The target here is an ABM domain-containing protein, a small domain from the family named after the antibiotic biosynthesis monooxygenases. The binder is a 93-residue minibinder.

Target sequence: MSVVRIVRFKADPADTEEMLVRRAAMVDVVRAKVPGLVEARLSRLEDGTWMDQWHYRTPEDAAAAVADADRHPEVRAAFALVTDPVGEMAEIVDVR

Starting binder sequence: SREARRERREARREARELRREYRELYRETREARRELGLEGDRELRDAYIDIQFNLNIAVPLLERTGDPDELERYEARLEEFRAIHERRVAAGR

Co-folded model of the target and the binder:
Amino acid sequence: MSVVRIVRFKADPADTEEMLVRRAAMVDVVRAKVPGLVEARLSRLEDGTWMDQWHYRTPEDAAAAVADADRHPEVRAAFALVTDPVGEMAEIVDVR
Amino acid sequence: SREARRERREARREARELRREYRELYRETREARRELGLEGDRELRDAYIDIQFNLNIAVPLLERTGDPDELERYEARLEEFRAIHERRVAAGR
């Protein structure tokens, strides 16, 4: 059963280019650690809030991705440009 | 097994308590950074980022999974963050 971790956050608009560079490095590290990371999709909401959706093949993959994440410099570097992250997990019920 | 299920239930309860402790430290560290002008203190900033990640992403997952080994690890990390907070705040006063 596949799942998605949804993280909403704010960031300084002036940091957008750097945030995307750091995010790419973080995605690469997590995908290397957890091959079950299918997709990491970043969207911007109308109010400027960012919404990041990380699709994993299984709940176990999602858990593995978080394990020790706070010790990876790439993760901290990306989150350094982020404020007020709010996360939730959802089951993916249908994809077409 | 029945024993493993019991351990998970207890770990989930403890994880909810741990989340409250992380939230308290998060608020204290945010306030101290603003009041003392320590937003540029690298060690405190790094801890603040990690506290925020654990509060909002890692510990909520632990509340659902109930893994006792992960609970112990995040409890130890919280104590590390408390020590950093106290040391850097004291140095900034």
């Amino acid at each position: 059963m596949s799942v998605v971790r949804i993280v909403r956050f704010k960031a300084d608009p002036a940091d957008t280019e750097e945030m995307l560079v750091r995010r790419a490095a973080m995605v690469d590290v997590v995908r290397a650690k957890v091959p079950g990371l299918v997709e990491a999709r970043l969207s911007r909401l109308e109010d400027g809030t960012w919404m990041d959706q990380w699709h994993y093949r299984t709940p176990e993959d999602a858990a593995a991705a978080v394990a020790d994440a706070d010790r990876h410099p790439e993760v901290r570097a990306a989150f350094a440009l982020v404020t007020d992250p709010v996360g939730e997990m959802a089951e993916i019920v249908d994809v077409r | 097994s029945r024993e493993a299920r019991r351990e998970r239930r207890e770990a989930r309860r403890e994880a909810r308590e741990l989340r409250r402790e992380y939230r308290e430290l998060y608020r204290e560290t945010r306030e101290a950074r603003r009041e003392l002008g320590l937003e540029g203190d690298r060690e405190l900033r790094d801890a603040y980022i990690d506290i925020q990640f654990n509060l909002n992403i890692a510990v909520p997952l632990l509340e659902r999974t109930g893994d006792p080994d992960e609970l112990e690890r995040y409890e130890a990390r919280l104590e590390e963050f408390r020590a950093i907070h106290e040391r850097r705040v004291a140095a900034g006063r």

The site is a mixed patch on the target. Its greasy part includes Val66, Ala69, Phe79 and Ala80, with Val7 and Pro85 close by. Around that sit charged residues: Asp68, Asp70, Arg71 and Arg76. In the starting model, binder helix 2 covers most of the patch. Its Ile49, Phe53, Ile57 and Leu61 meet the greasy part, while Asp46, Asp50 and Asn54 face Arg76 and Asp70. Binder helix 3 adds Arg73, Arg77 and Glu80 near the target's Asp68, Asp70 and Arg71. Every structure and every outcome below was computed by a structure prediction model; nobody has tested these proteins at the bench. Mutations were tried in turn, each on the best sequence so far, which I'll call the parent sequence.

The first candidate carried Glu80→Asn, on helix 3 of the binder. With the parent sequence as the baseline, this mutation was predicted to lower affinity for the target, and by a lot. Glu80 had formed a salt bridge with the target's Arg71. Asparagine is polar but uncharged, so it can't replace that ionic pair, which probably contributed to the fall. The model couldn't settle on a reliable placement for the variant, so its new contacts are unknown. The parent sequence stayed as it was.

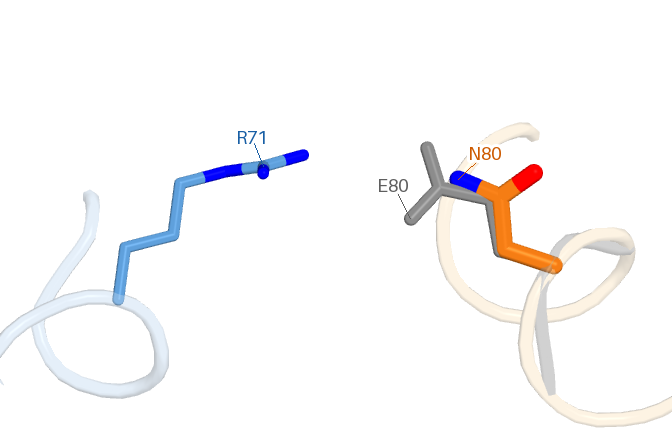
Close-up of Glu80→Asn laid onto the parent's pose, with the old side chain in gray, the new one in orange and the target's Arg71 in blue. Each close-up shows one of several predicted models, with close polar atoms joined by dashes; the text follows the consensus of the predictions, so the two can differ.

Next came Asn54→Gln, in the middle of helix 2. The variant was set against the parent sequence, and its predicted binding to the target was found to be far inferior. Asn54 had hydrogen-bonded to the target's Asp70. Glutamine has the same amide group on a chain one carbon longer, so the chemistry barely changes, and the contacts alone don't explain so large a drop. No trustworthy pose came out for this one either, and the parent sequence was kept.

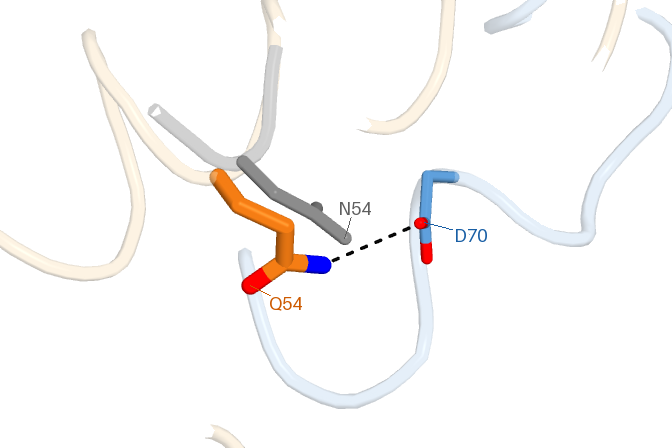
Close-up of Asn54→Gln beside the target's Asp70.

The third candidate paired Phe53→Arg with Ala58→Val, both on helix 2. Think of the pair as a steep downgrade to predicted binding. Phe53 had been pressed against the target's Val66, Ala69 and Phe79, whereas Ala58 only grazed Val66. Putting a positive charge where an aromatic ring had met greasy residues is a plausible cause, but the two mutations were made together and can't be separated. The model gave no dependable position for either new side chain. The parent sequence carried on.

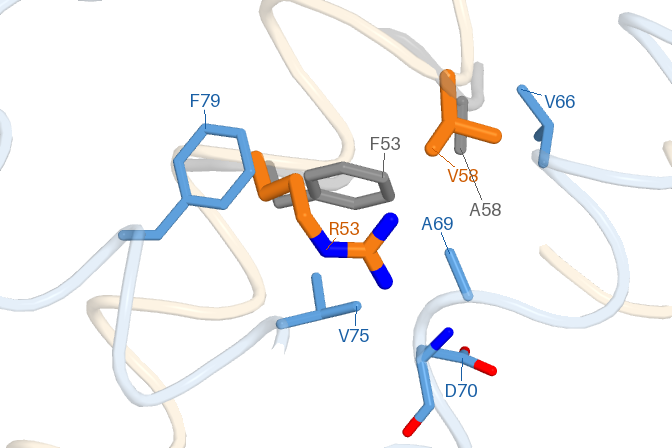
Close-up of Phe53→Arg and Ala58→Val, with the target's Val66, Ala69, Asp70, Val75 and Phe79.

Then Tyr26→Val on helix 1 was combined with Ile49→Ala on helix 2. Predicted affinity for this candidate went down sharply. Ile49 had packed against the target's Arg76, Phe79 and Ala80, and Tyr26 had only a marginal contact with Asp84. Alanine is much smaller than isoleucine and would cover less of that surface, which may be part of the story, though the tyrosine was lost at the same time. The variant's own contacts couldn't be read with any certainty. The parent sequence was unchanged.

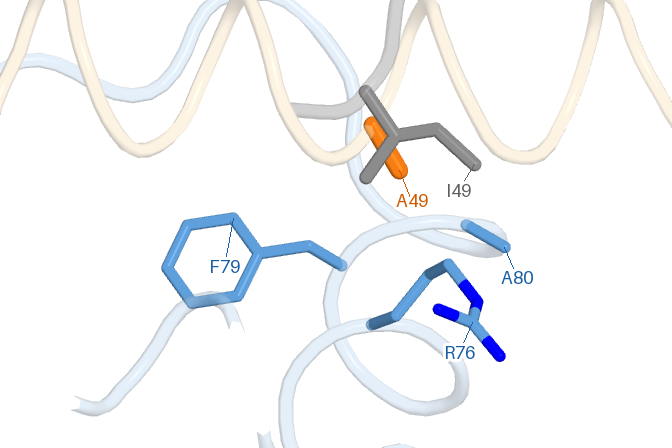
Close-up of Ile49→Ala, with the target's Arg76, Phe79 and Ala80.

The same position was tested again, alone, with Ile49→Leu. If you make this mutation in this binder, predicted binding to the target goes down, plainly but not drastically. Leucine still touched the target's Arg76 and Ala80 but no longer reached Phe79. Elsewhere, Asp46 gained a salt bridge with Arg76, Asn54 packed against Asp70 and Leu61 reached Met89. Those gains evidently didn't compensate. Leucine is as greasy as isoleucine but differently branched, so shape probably matters here. The parent sequence kept its isoleucine.

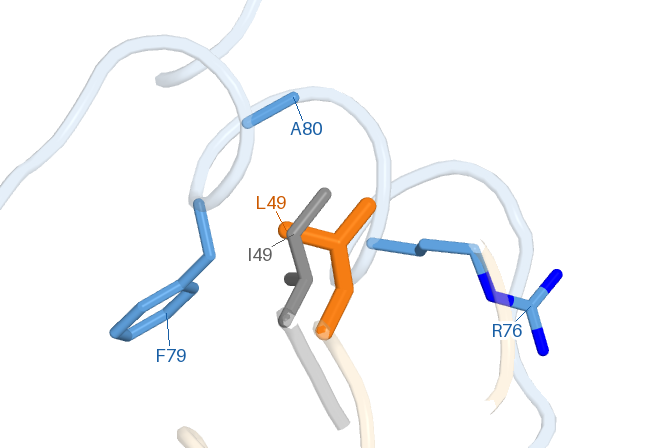
Close-up of Ile49→Leu, with the target's Arg76, Phe79 and Ala80.

Another helix 2 pair followed: Asp50→Trp and Phe53→Asp. Summary line: this pair and predicted binding to the target. Direction: steeply downward. Asp50 had made a salt bridge with the target's Arg76 while also lying against Asp70, and Phe53 had covered Val66, Ala69 and Phe79. The pair removes a negative charge near Arg76 and puts one among greasy residues, so a mismatch at both places is a reasonable guess. Neither mutation was isolated, and the modelled pose was too uncertain to interpret. The parent sequence stood.

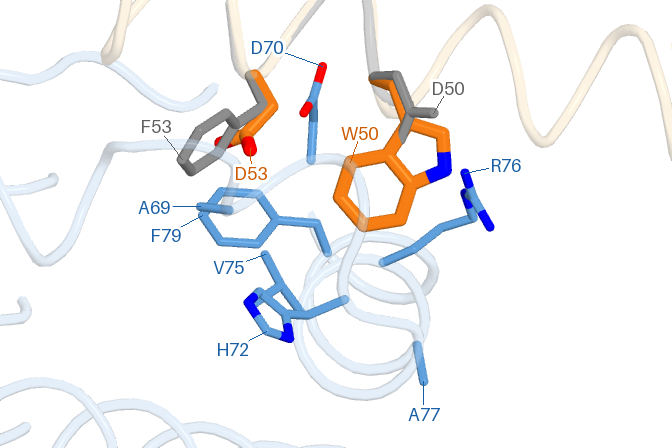
Close-up of Asp50→Trp and Phe53→Asp laid onto the parent's pose, with the target's Ala69, Asp70, His72, Val75, Arg76, Ala77 and Phe79.

The next candidate joined Asp46→Trp, near the start of helix 2, to Phe53→Tyr. With the parent sequence as the baseline, the pair was predicted to keep affinity for the target at about the same level. It did so in a different pose. Position 46 had packed on the target's Arg76, and the new tryptophan sat on Val3 and Met89 instead. Position 53 moved from Val66, Ala69 and Phe79 to Arg5, Val7 and Pro85. Both new side chains are large and aromatic, which may have helped them find other greasy surface. With no gain, the pair was not carried forward.

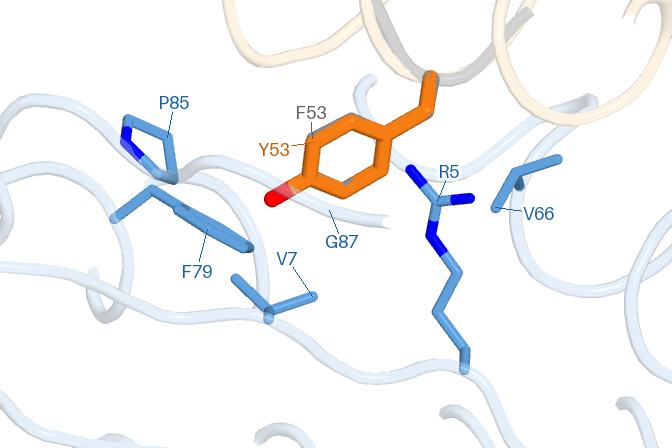
Close-up of Phe53→Tyr with the old binder laid onto the new pose, and the target's Arg5, Val7, Val66, Phe79, Pro85 and Gly87.

Tyr26→Gln then tested helix 1 by itself. The variant was set against the parent sequence, and its predicted binding to the target was found to be inferior, by a clear margin. Tyr26 had made only slight contact with the target's Asp84, so the contacts offer little explanation. Glutamine lacks the aromatic ring, and that may matter more than the modest contact suggests. The variant's pose was not reliable enough to show what replaced it. The parent sequence kept Tyr26.

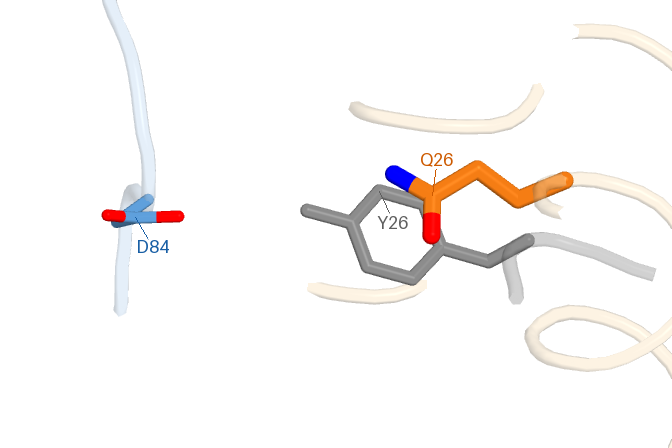
Close-up of Tyr26→Gln beside the target's Asp84.

Ala58→Leu and Leu61→Tyr were made together, about one turn apart on helix 2. Think of this pair as a major downgrade to predicted binding. Leu61 had packed on the target's Ala63 and Val66, while Ala58 had just brushed Val66. Both replacements are bulkier, so crowding against the target is a fair suspicion, though nothing here tells us which one did the damage. The model didn't commit to a pose. The parent sequence was retained.

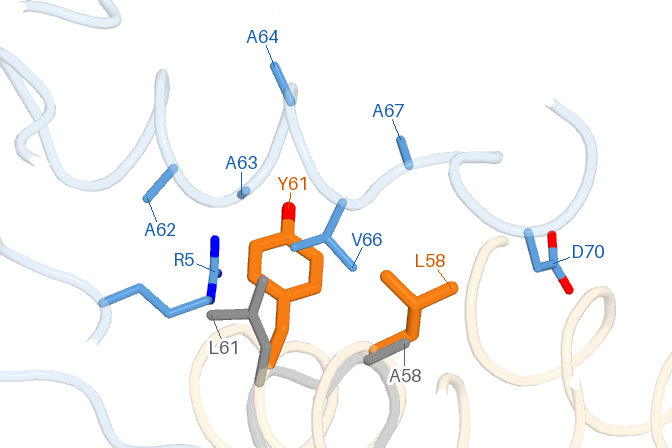
Close-up of Leu61→Tyr and Ala58→Leu laid onto the parent's pose, with the target's Arg5, Ala62, Ala63, Ala64, Val66, Ala67 and Asp70.

Position 46 came back as a single mutation, Asp46→Ala. Predicted affinity for the variant went down by a large amount. The aspartate had lain against the target's Arg76, where a negative charge suits a positive one. Alanine has neither the charge nor the reach, which probably hurt. The resulting placement was too doubtful to list new contacts. The parent sequence kept the aspartate.

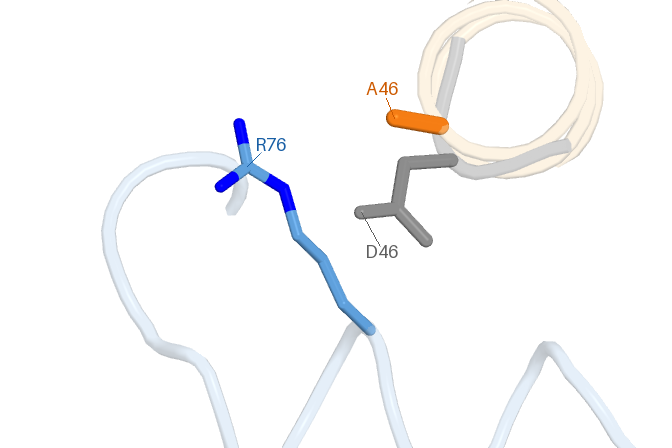
Close-up of Asp46→Ala beside the target's Arg76.

Asp46→Gln asked whether a polar but uncharged side chain would do. If you make this mutation in this binder, predicted binding to the target goes down, again heavily. Glutamine can still form hydrogen bonds, but it doesn't carry the negative charge that aspartate offered Arg76. That missing charge is the likeliest common thread with the alanine variant. Here too, the modelled pose was unreliable. The parent sequence didn't change.

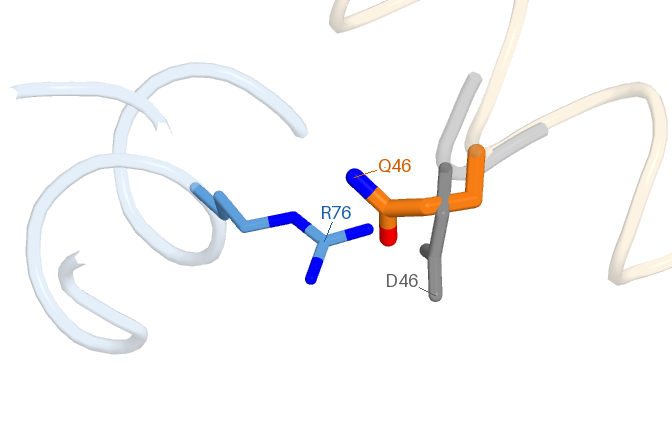
Close-up of Asp46→Gln beside the target's Arg76.

The next candidate combined Ile57→Val with Arg64→Phe, toward the far end of helix 2. Summary line: this pair and predicted binding to the target. Direction: upward, by a clear step. Position 57 kept its contact with the target's Phe79 and exchanged Val7 for Arg5. Position 64 changed more: the arginine had barely met Met89, while the phenylalanine covered Met1, Val3, Met89, Ala90 and Glu91. Arg19 also gained a hydrogen bond to the backbone of Gly87, Gln52 gained one to the backbone of Phe79, and Asn56 packed on Val86. A greasy ring on a largely greasy patch is a likely contributor, but the pair wasn't split. Both mutations were carried forward in the new parent sequence.

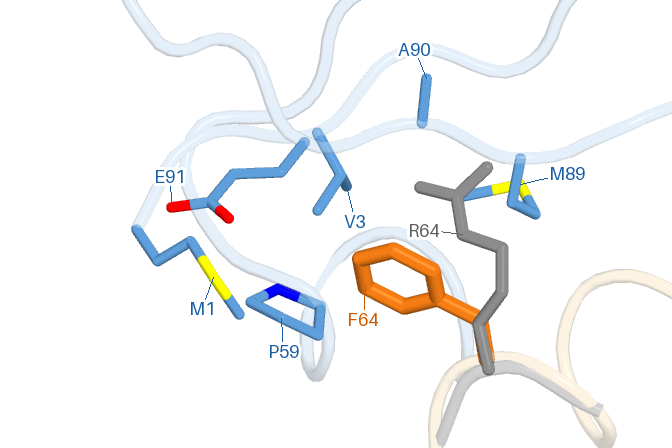
Close-up of Arg64→Phe with the old binder laid onto the new pose, and the target's Met1, Val3, Pro59, Met89, Ala90 and Glu91.

On that background, Asn54→His was tried. With the new parent sequence as the baseline, it was predicted to keep affinity for the target about level. Asn54 no longer had a lasting contact in this parent, whereas the histidine packed on the target's Asp70, as did Phe53. In exchange, Gln52 lost its hydrogen bond to the backbone of Phe79. The gains and the loss may simply have offset each other. The mutation was not adopted.

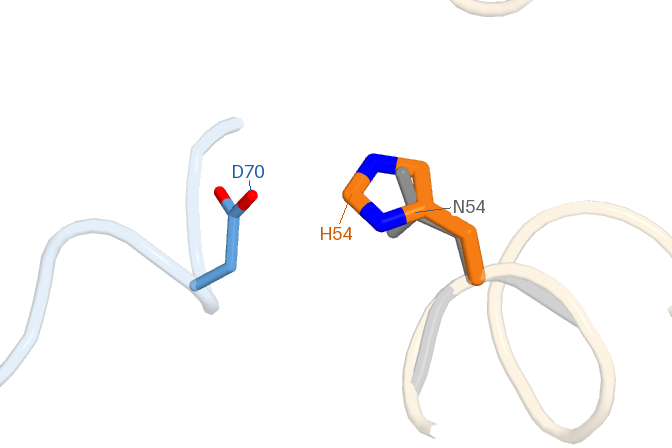
Close-up of Asn54→His beside the target's Asp70.

Arg77→Ile, on helix 3, was next. The variant was set against the parent sequence, and its predicted binding to the target was found to be nearly indistinguishable. Arg77 had held a salt bridge with the target's Asp70, and isoleucine, having no charge, made no stable contact at all. Gln52 lost its hydrogen bond to the backbone of Phe79 as well. That the prediction hardly moved suggests this ionic pair contributes little overall. The parent sequence kept the arginine.

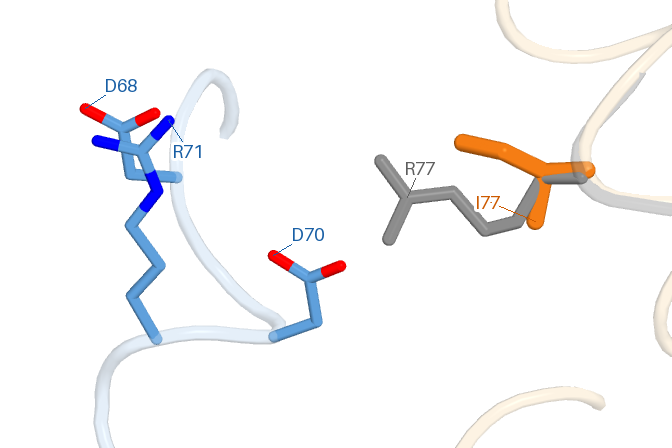
Close-up of Arg77→Ile, with the target's Asp68, Asp70 and Arg71.

Gln52→Lys changed a helix 2 residue beside the target's Pro85. Think of it as a clear upgrade to predicted binding. The glutamine had hydrogen-bonded to the backbone of Phe79 and packed on Pro85. The lysine kept both, added a hydrogen bond to the backbone of Val82, and packed on Phe79 too. Its longer chain probably explains the extra reach. There were costs: Arg30 lost a salt bridge with Asp84, and Asn56 lost its packing on Val86 and its hydrogen bond to the backbone of Gly87. As a single mutation, it can take the credit itself, and Lys52 joined the parent sequence.

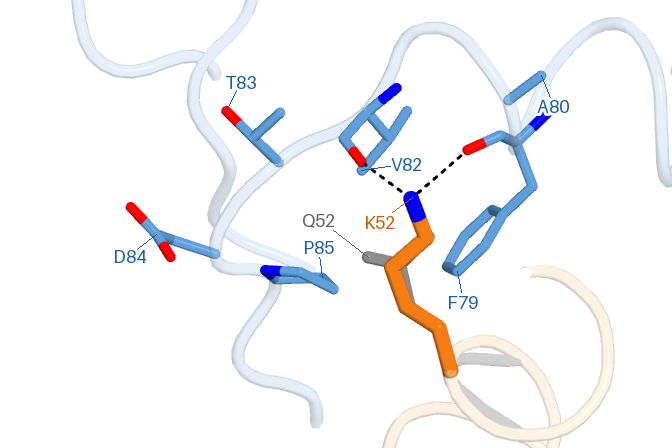
Close-up of Gln52→Lys, with the target's Phe79, Ala80, Val82, Thr83, Asp84 and Pro85.

The following candidate paired Leu61→Trp on helix 2 with Phe81→His on helix 3. Predicted affinity went down, by a plain margin. The tryptophan kept the leucine's contacts with the target's Ala62, Ala63 and Met89 and added Val3 and Pro59. Position 81 only skimmed Asp70 both before and after. Meanwhile Arg19 lost its hydrogen bond to the backbone of Gly87, and Phe64 lost Met1. The bulky tryptophan may have disturbed its neighbors, but the pair leaves that open. Neither mutation was kept.

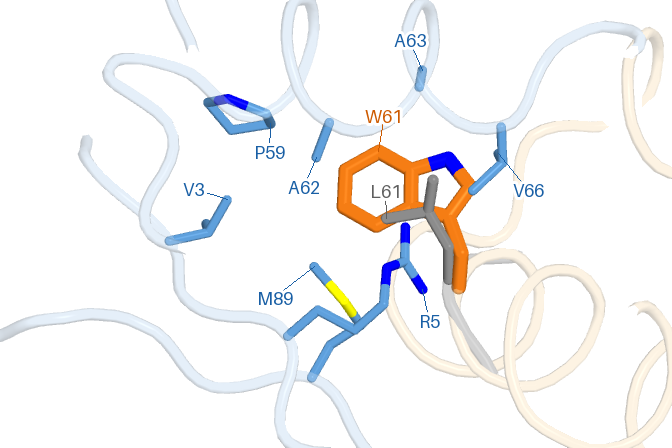
Close-up of Leu61→Trp, with the target's Val3, Arg5, Pro59, Ala62, Ala63, Val66 and Met89.

Phe64→Leu and Tyr74→Arg were then combined. If you make this pair of mutations in this binder, predicted binding to the target stays put, or very nearly. Leucine held on to the target's Val3 and Met89 but gave up Met1, Ala90 and Glu91, as a smaller side chain might. On helix 3, Tyr74 had hydrogen-bonded to the backbone of Val66; the arginine did that too, reached the backbone of Ala67, and formed a salt bridge with Asp70. One change may have paid for the other, though the pair can't prove it. The parent sequence kept Phe64 and Tyr74.

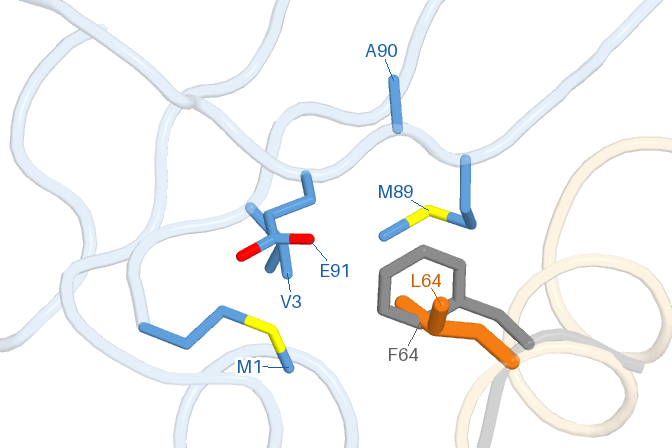
Close-up of Phe64→Leu, with the target's Met1, Val3, Met89, Ala90 and Glu91.

Asn56→Val on helix 2 was tested together with Phe81→Leu on helix 3. Summary line: this pair and predicted binding to the target. Direction: strongly upward. Asn56 had touched only Pro85, while the valine packed on the target's Phe79, Pro85, Val86 and Gly87. Leu81 made no lasting contact, where Phe81 had barely met Asp70. Tyr26 now packed on Asp84 and hydrogen-bonded to both its side chain and its backbone. On the other side, Asp46 lost its packing on Arg76, Ile49 lost Phe79 and Asp50 lost its packing on Asp70. A greasy side chain suits the surface around position 56, so Val56 is a likely contributor, but Leu81 came with it and could matter in ways the contacts don't show. Both entered the parent sequence.

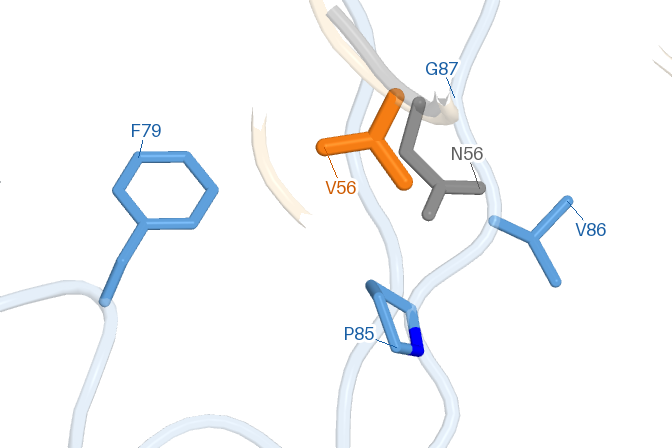
Close-up of Asn56→Val, with the target's Phe79, Pro85, Val86 and Gly87.

That last candidate was the best of the series, predicted to bind far better than the starting design. It differs from the start by Gln52→Lys, Asn56→Val, Ile57→Val, Arg64→Phe and Phe81→Leu.

Final binder sequence: SREARRERREARREARELRREYRELYRETREARRELGLEGDRELRDAYIDIKFNLVVAVPLLEFTGDPDELERYEARLEELRAIHERRVAAGR

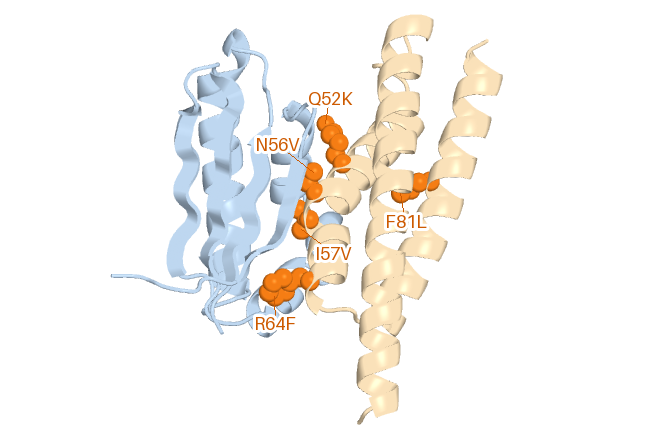
The whole final complex, with the target in pale blue, the binder in pale orange, and the side chains that differ from the start shown as orange spheres.

So what does this target want from a binder? The predictions favor a helix 2 that is greasy along the middle of the site and charged where the target is charged. Phe53 sits on Val66, Ala69, Asp70, Val75 and Phe79. Arginine and aspartate there both appeared in pairs that fell sharply, while tyrosine held level only in a shifted pose with a second mutation. Ile49 is best left alone: leucine by itself was worse, and alanine did badly alongside the loss of Tyr26. Leu61 suits the small residues Ala62 and Ala63, and both pairs that put a larger aromatic there lost ground.

Near Pro85, Val86 and Gly87, a compact greasy residue such as Val56 looks favorable, and Phe64 covers the patch from Met1 to Glu91. Both arrived with partners, and leucine at 64 held level alongside Tyr74→Arg, so phenylalanine may not be essential. Lys52 has the cleanest support, with its reach to the backbone of Phe79 and Val82.

For charge, keep Asp46 facing Arg76. Alanine and glutamine were both much worse, and tryptophan got by only in that shifted pose. Asp50 also pairs with Arg76, though it was tested only in a pair. Glu80 looked important opposite Arg71 in the starting background, whereas Arg77 seemed dispensable later on. Keep Tyr26 near Asp84, since losing it was predicted to hurt. Avoid charge in the greasy center, extra bulk around Ala58 and Leu61, and neutral swaps at Asp46. Treat position 54 with caution: glutamine was much worse at first, yet histidine was tolerated in a later parent, and the contacts don't settle why.